Interviewer: The target is the large ribosomal subunit protein bL21 from Bacillota, with this sequence: MYAIIMTGGKQYRVSEGDTLRVEKLPAEVGEKVVLDKVLAVGEGADLKVGNPYVEGAKVTASVQAQDKAPKIIVFKYKPKKNYRRKQGHRQPYTQLQIEKIEIQ

The starting design is an 85-residue minibinder: QSAMTVIIILSIIKKQLKPLVSKKDVKEFARLAKNFENNPTKRTFRKILRFMLYLIKKLKKTDKDKSRKARRLYNGLFKLFQMFQ

Here is the predicted structure of the unmutated complex.
């Protein structure tokens, strides 16, 4: 069984037991979160599609980490002054352990 | 339904097609899925549905169980197509 979930404006394909990095959620490490914005649920060749969300579907996950992605370089160009400035950026993320996918 | 949701589901369907059809047919599905990804319209989506119907018909002649599995995949994809704008 797998689900397609929406969180932080992004979609993720998840199965029970998966780990994934999502846009930061306001939760503490070890806390359980419920992801109820489920776009689709599939089992084998059977696919249940939401409009936009599958009613009664939820994904339960535990927070494994609250951290930041590896650093990337972001240029900010100021045309009026004609110079470039390097700016480091690390995207905040929440790492989840997918525990359960349910449909009521 | 957004184009991104469709793209994710097409990737899932491709994986489920691998044991049902030839490598050539999987490659053609992937090409049509890529065309949709590059230009997400009802027209490019419909081409995928037509190819799925072709696969179902071809499988029905050789392996009815695989044809039924392909039809279930098609039915889910068709529901998604009806919601696609």
């Amino acid at each position: 069984m797998y689900a397609i979930i929406m969180t932080g404006g992004k979609q993720y394909r998840v199965s029970e037991g998966d780990t994934l990095r999502v846009e930061k959620l306001p939760a503490e490490v070890g806390e359980k979160v419920v992801l109820d914005k489920v776009l689709a649920v599939g089992e084998g060749a059977d696919l249940k599609v939401g409009n936009p969300y599958v009613e009664g579907a939820k994904v339960t996950a535990s927070v494994q980490a609250q951290d930041k992605a590896p650093k990337i370089i972001v240029f900010k160009y100021k045309p009026k002054k004609n110079y470039r400035r390097k700016q480091g950026h690390r995207q905040p993320y929440t790492q989840l352990q997918i525990e359960k996918i349910e449909i009521q | 339904q957004s184009a991104m949701t469709v793209i994710i589901i097409l990737s899932i369907i491709k994986k489920q097609l691998k044991p049902l059809v030839s490598k050539k047919d999987v490659k053609e599905f992937a090409r049509l899925a890529k065309n949709f990804e590059n230009n997400p319209t009802k027209r490019t989506f419909r081409k995928i549905l037509r190819f799925m119907l072709y696969l179902i018909k071809k499988l029905k002649k050789t392996d009815k169980d695989k044809s039924r599995k392909a039809r279930r995949l098609y039915n889910g994809l068709f529901k998604l197509f009806q919601m696609f704008q």

How does it sit on the target?

Designer: Every structure and outcome here is computed, and none is measured. The binder lays helices 1 and 4 against the target's strands and adjoining loops. From helix 1, M4, I8, I9 and I12 cover a patch formed by target Y2, I4, Q11, R13 and L47. From helix 4, R72 and L73 rest on target A45, R72 pairs with target D46, and M83 meets target N51.

Interviewer: What does the mutation S22->P do?

Designer: Binder S22 lies in a loop and has no lasting contact with the target. The candidate ranks about level with the start, which remains the running best. Proline makes no steady contact either, though elsewhere binder L80 settles against target V49.

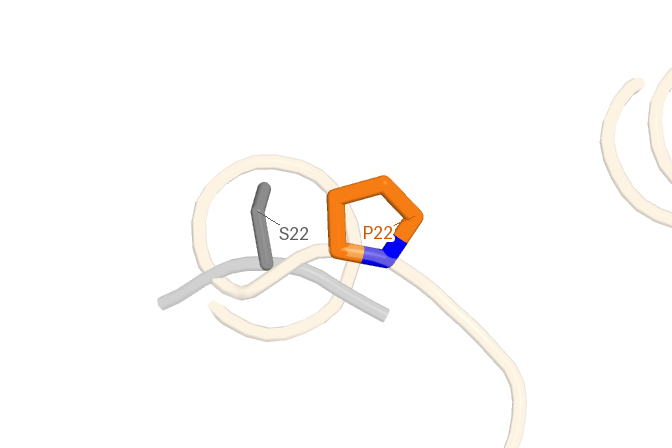
S22->P, with the old side chain gray and the new one orange; target residues, blue in close-ups, are too distant to appear here. In every panel, a dashed line is a polar contact in that particular model; the discussion ignores those that don't recur across predictions.

Interviewer: And Q1->R, at the binder's tip?

Designer: Q1 hydrogen-bonds to the backbone of target G50. With arginine, the ranking hardly moves. The new residue lies against target P52, and binder T5 gains hydrogen bonds to target Q11, so the gains may simply offset the loss.

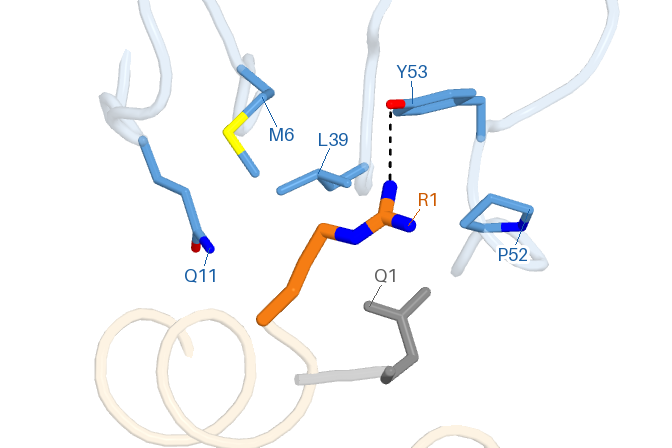
Q1->R, with the old binder laid onto the new pose, beside target M6, Q11, L39, P52 and Y53.

Interviewer: What about M4->N in helix 1?

Designer: M4 rests on target Q11. The candidate performs much like the running best in silico. The shorter asparagine only grazes Q11, and binder Q16 loses its hydrogen bond to the backbone of target G44. The methionine's contact seems to contribute little.

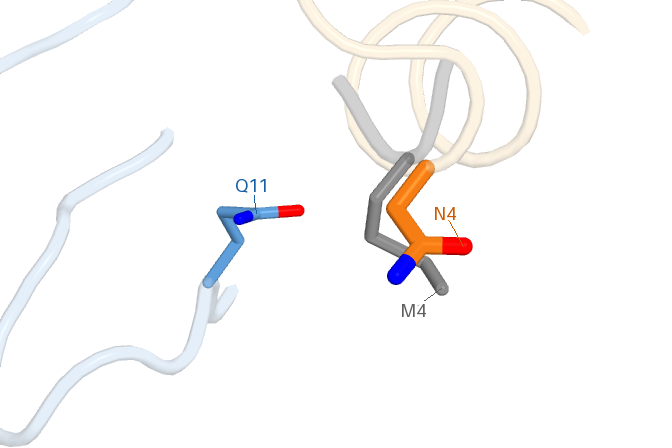
M4->N beside target Q11.

Interviewer: How does M83->Q fare?

Designer: M83, in helix 4, leans on target N51. The modelled interface is about as good as before. Glutamine keeps that contact and hydrogen-bonds to the backbone of target G50, but binder I9 leaves target L47 and the Q16 bond goes, perhaps cancelling any benefit.

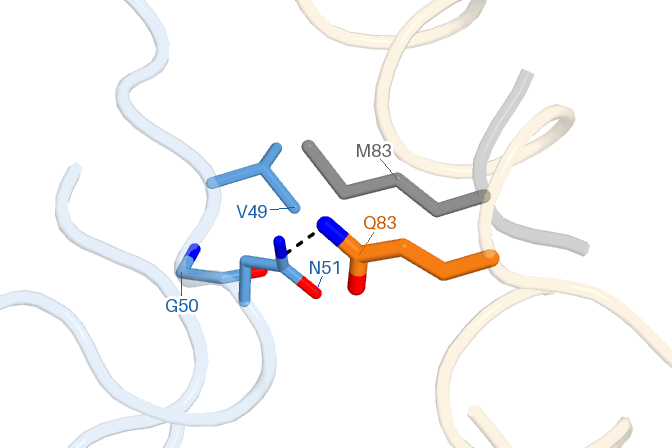
M83->Q with target V49, G50 and N51.

Interviewer: What happens with L73->W?

Designer: L73 sits in helix 4 against target A45, and the mutation leaves the ranking essentially unchanged. Tryptophan still covers A45, while binder L80 reaches target V49 and the Q16 bond is lost. There appears to be room for a larger hydrophobic group, but no reward for it.

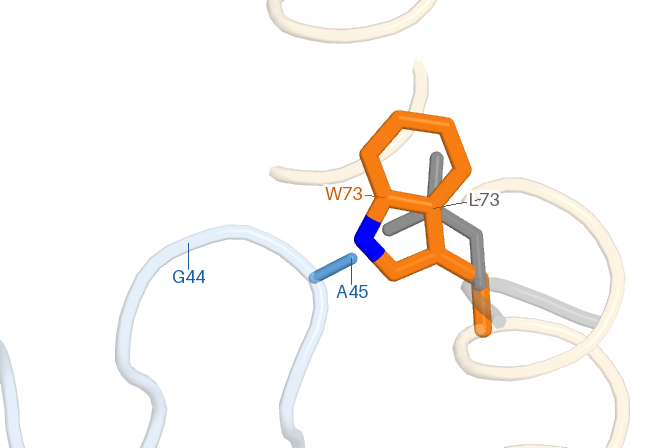
L73->W near target G44 and A45.

Interviewer: And M4->E?

Designer: This puts an acid where methionine touches target Q11. It is predicted neither to stabilize nor to destabilize the complex appreciably. Glutamate also lies against Q11. Together with the asparagine result, that suggests a tolerant position.

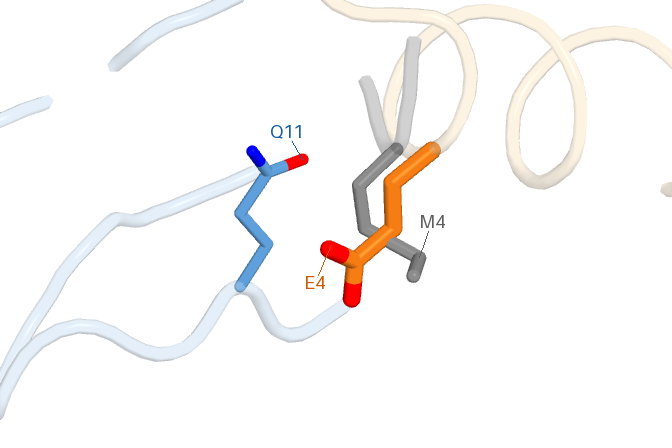
M4->E beside target Q11.

Interviewer: What does Q16->Y change?

Designer: It removes the helix 1 glutamine that bonds to the backbone of target G44. The candidate roughly ties with the running best. The ring lies against target Y2 and G44, apparently trading a hydrogen bond for packing of similar worth.

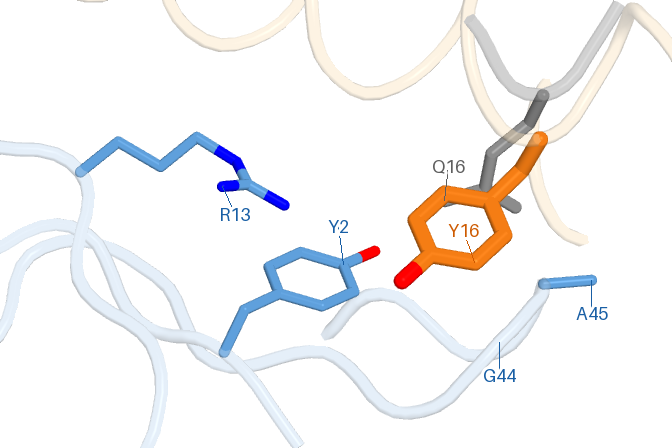
Q16->Y with target Y2, R13, G44 and A45.

Interviewer: How about L73->K?

Designer: The leucine on target A45 becomes a flexible, positively charged residue, and the candidate ranks lower. The binder has no reliable predicted placement, so I cannot describe new contacts. Since tryptophan is tolerated, charge is a likelier problem than size.

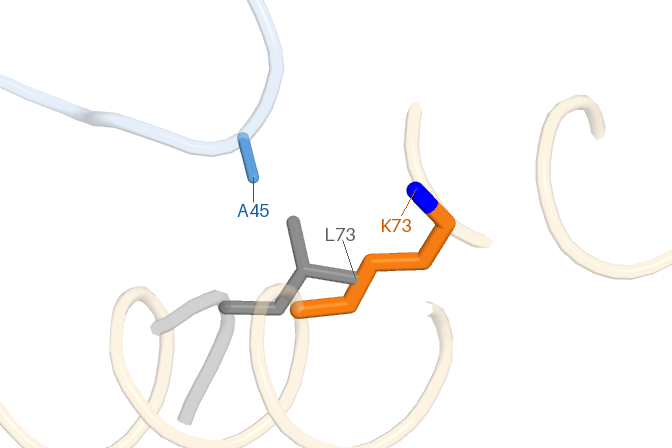
L73->K beside target A45.

Interviewer: What comes of I8->Y?

Designer: Binder I8, in helix 1, nestles against target I4 and Q11. Tyrosine underperforms in silico, and the pose becomes uncertain. A broad, rigid ring may be hard to fit between the helix and the target's strands.

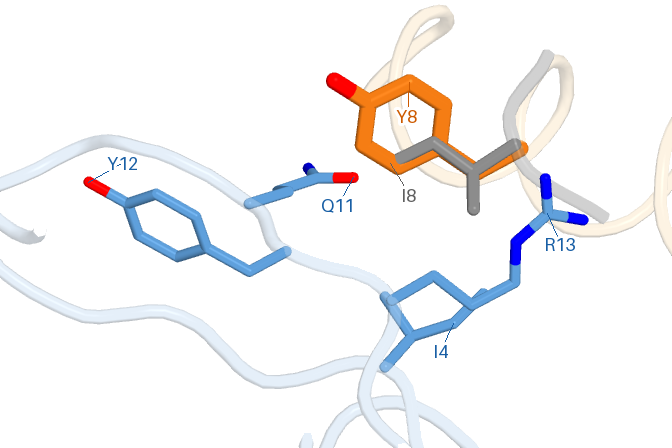
I8->Y among target I4, Q11, Y12 and R13.

Interviewer: And I8->R at the same position?

Designer: The same contacts with target I4 and Q11 are at stake. This candidate ranks alongside the running best. Arginine keeps both, plausibly because its flexible stem can adapt where a ring cannot. Elsewhere the changes are mixed: binder T5 bonds to target Q11, for example, while binder I9 loses target L47.

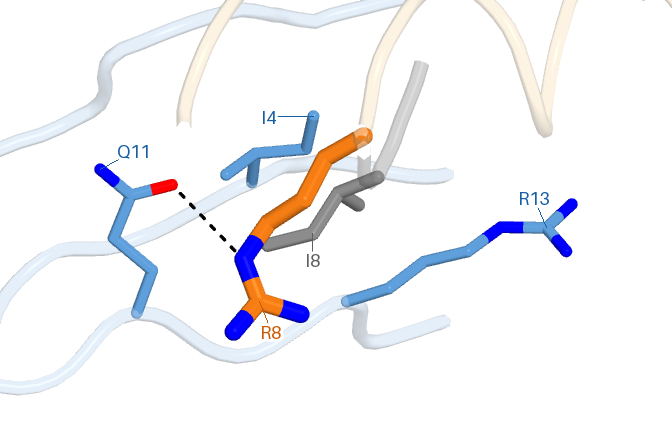
I8->R with target I4, Q11 and R13.

Interviewer: What does I9->A do next door?

Designer: Binder I9 touches target I4 and L47. Trimming it is predicted to destabilize the complex. No dependable pose emerges, so it is only an inference that this design needs the hydrophobic bulk there. The start is still the running best, with no mutation carried forward.

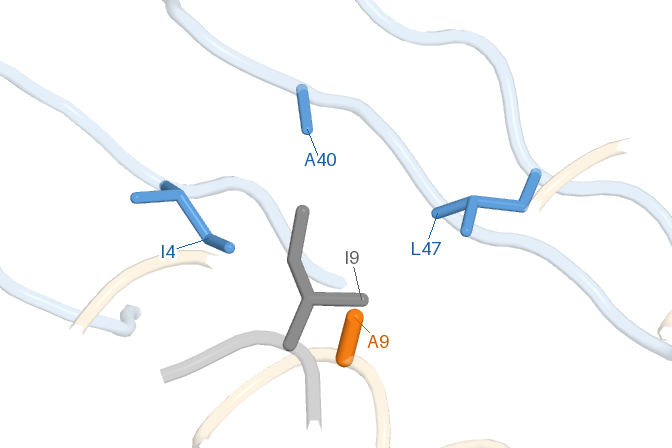
I9->A with target I4, A40 and L47.

Interviewer: What about K15->D?

Designer: K15, in helix 1, holds its positive charge close to target R13. With aspartate, the modelled interface improves, and this becomes the running best. D15 forms a salt bridge with R13, and binder S11 hydrogen-bonds to the same arginine. Binder R72 also packs against target D46, although I9 loses target L47 and Q16 now rests on target G44 without bonding. Turning repulsion into attraction is the likely source of the gain.

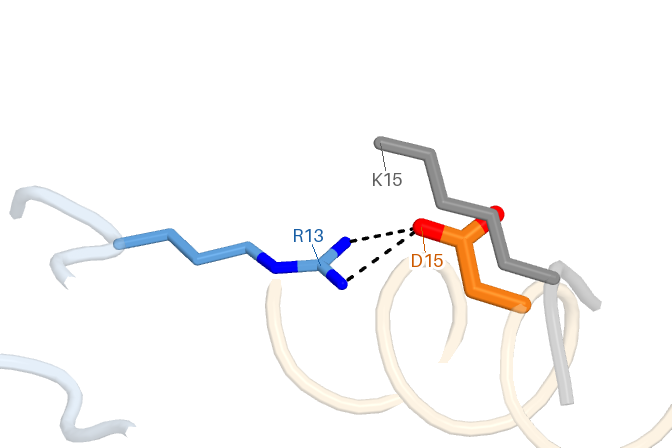
K15->D beside target R13.

Interviewer: With D15 in place, how does G76->M fare?

Designer: Binder G76, in helix 4, only brushes target L47 and V49. The candidate ranks far lower, and its placement is unreliable. Having no side chain there may be what lets the helix approach the strand, in which case methionine would wedge them apart.

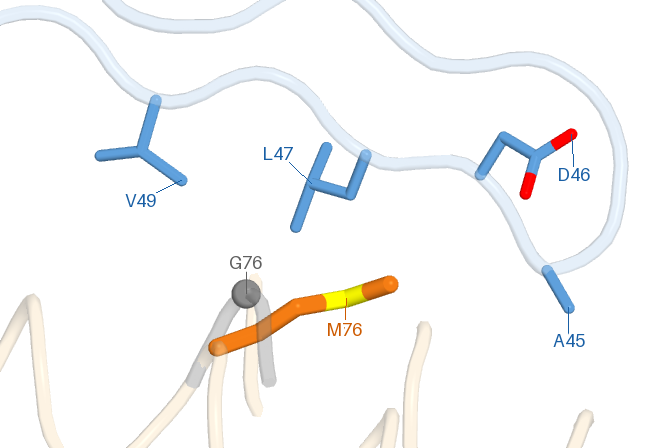
G76->M with target A45, D46, L47 and V49.

Interviewer: And I9->A on the design carrying D15?

Designer: Here binder I9 rests on target I4 alone. The candidate outperforms the running best in silico by a wide margin and takes its place. Alanine scarcely reaches target I4 and L47, but binder I13 now meets L47, S11 adds a backbone hydrogen bond with target R13, and Q16 regains its bond to target G44. Binder Q1 and R72 let go of target G50 and A45, respectively.

Interviewer: Why would the same mutation behave so differently?

Designer: The two backgrounds differ only at binder position 15, so the effect depends on that residue. Perhaps, once the salt bridge anchors helix 1, a smaller side chain lets it settle more favorably, whereas without that anchor the trimming merely removes support.

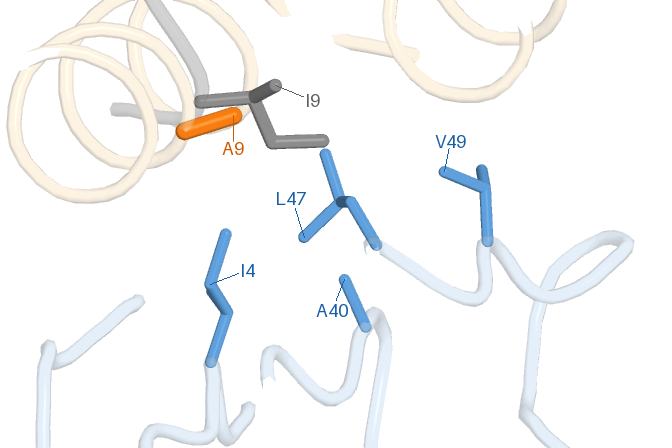
I9->A with target I4, A40, L47 and V49.

Interviewer: Carrying D15 and A9 forward, what does K69->F do?

Designer: K69, in helix 4, lies against target A45. The modelled interface deteriorates sharply. Phenylalanine covers target G44 and A45, but in helix 1, I13 loses target L47, while I8's contact and S11's backbone bond with target R13 disappear. The ring may gain its local packing by shifting the rest of the binder.

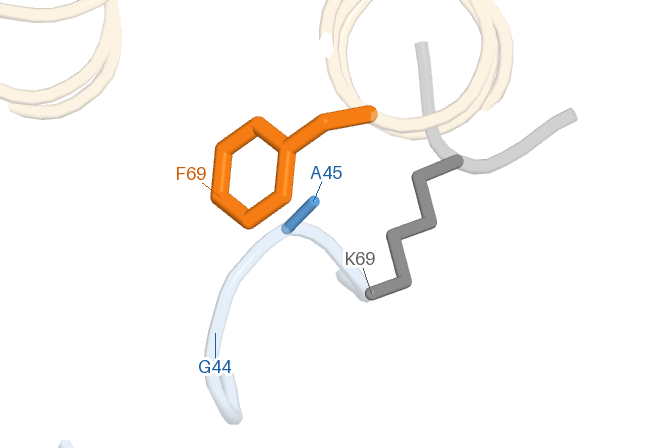
K69->F near target G44 and A45.

Interviewer: How about I12->E?

Designer: Binder I12, in helix 1, sits among target Y2, I4 and R13. Glutamate is predicted to destabilize the complex severely. It keeps Y2 and forms a salt bridge with R13, but gives up I4. Binder S11 also loses its bonds to R13, and I13 leaves target L47. The new charge pair probably cannot repay the lost hydrophobic cover, and it may compete for an arginine that already has partners.

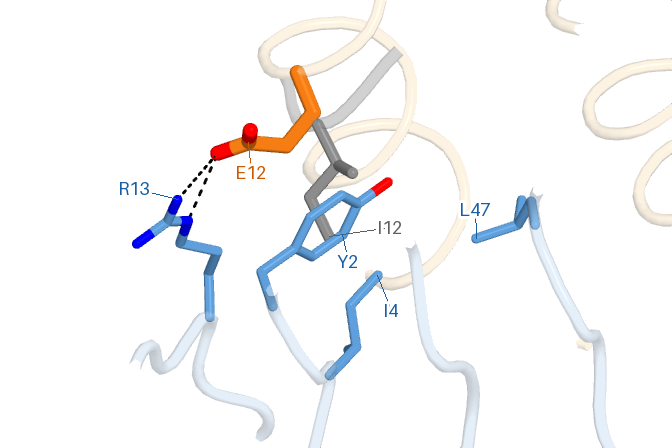
I12->E among target Y2, I4, R13 and L47.

Interviewer: What happens with I8->L?

Designer: In the running best, I8 touches target I4, Q11, Y12 and R13. Leucine ranks higher and is carried forward. It keeps I4, Q11 and Y12 and drops R13, so the contacts alone do not explain the gain. Leucine generally suits helices better than isoleucine, which branches next to the backbone, and it may also fit this spot more comfortably.

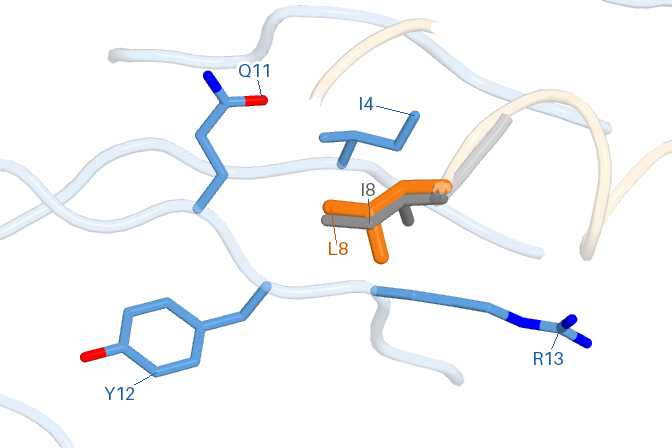
I8->L among target I4, Q11, Y12 and R13.

Interviewer: And L73->E?

Designer: Binder L73 now contacts both A45 and D46 of the target. The candidate underperforms badly in silico. Glutamate hardly reaches A45, and binder S2 and T5 lose their hydrogen bonds to target Q11. Repulsion from D46 may contribute, but lysine also ranks lower in the earlier background, so the position seems to prefer an uncharged, hydrophobic side chain.

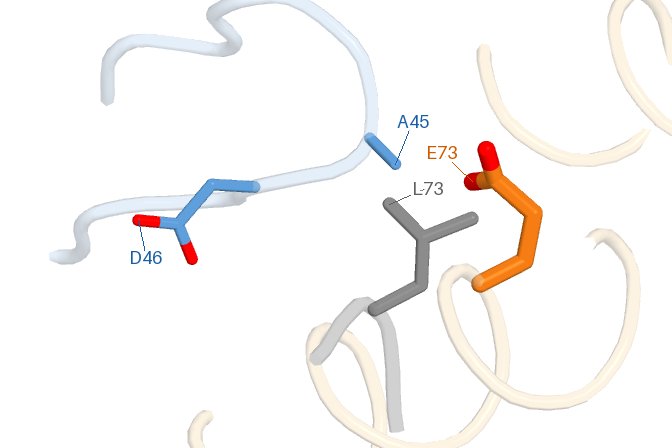
L73->E beside target A45 and D46.

Interviewer: What does R72->V do?

Designer: R72, in helix 4, lies along target D46 and forms a salt bridge with it. Valine ranks far below the running best. It makes only glancing contact with target A45, D46 and L47. Binder K79 picks up packing and a hydrogen bond at target V49, apparently too little to replace the charge pair.

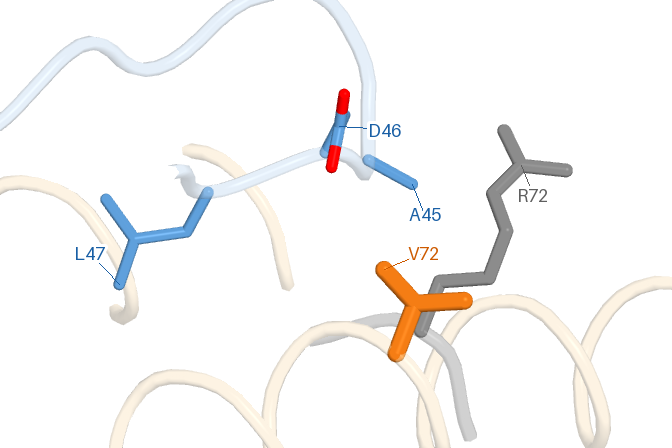
R72->V with target A45, D46 and L47.

Interviewer: Which design is best overall?

Designer: The one carrying I8->L/I9->A/K15->D, which ranks far higher than the start and has a confidently predicted interface. Its sequence is: QSAMTVILALSIIKDQLKPLVSKKDVKEFARLAKNFENNPTKRTFRKILRFMLYLIKKLKKTDKDKSRKARRLYNGLFKLFQMFQ

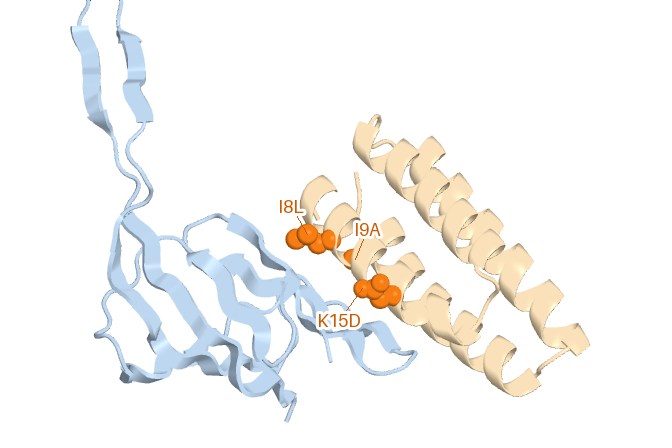
The whole final complex, with the target pale blue, the binder pale orange and the side chains that differ from the start as orange spheres.

Interviewer: So what does this target want from a binder?

Designer: The predictions favor a hydrophobic center with matched charges beside it. Binder L8, I12 and I13 cover the patch around target Y2, I4 and L47. An acid at binder position 15 pairs with target R13, supported by S11, and arginine at 72 pairs with target D46. Position 73 does best with a hydrophobic side chain against target A45. Hydrogen bonds from binder S2 and T5 to target Q11, and from Q16 to the backbone of target G44 and D46, line the edges, while L80 and M83 rest on target V49 and N51.

Size matters too. The predictions favor glycine over methionine at binder position 76, and alanine at 9, though only with D15 present. They disfavor lysine at 15, a charge at 73, glutamate at 12, valine at 72, and the aromatic rings tried at 8 and 69. Positions 1, 4, 16, 22 and 83 look more forgiving, at least for the mutations made in the starting design.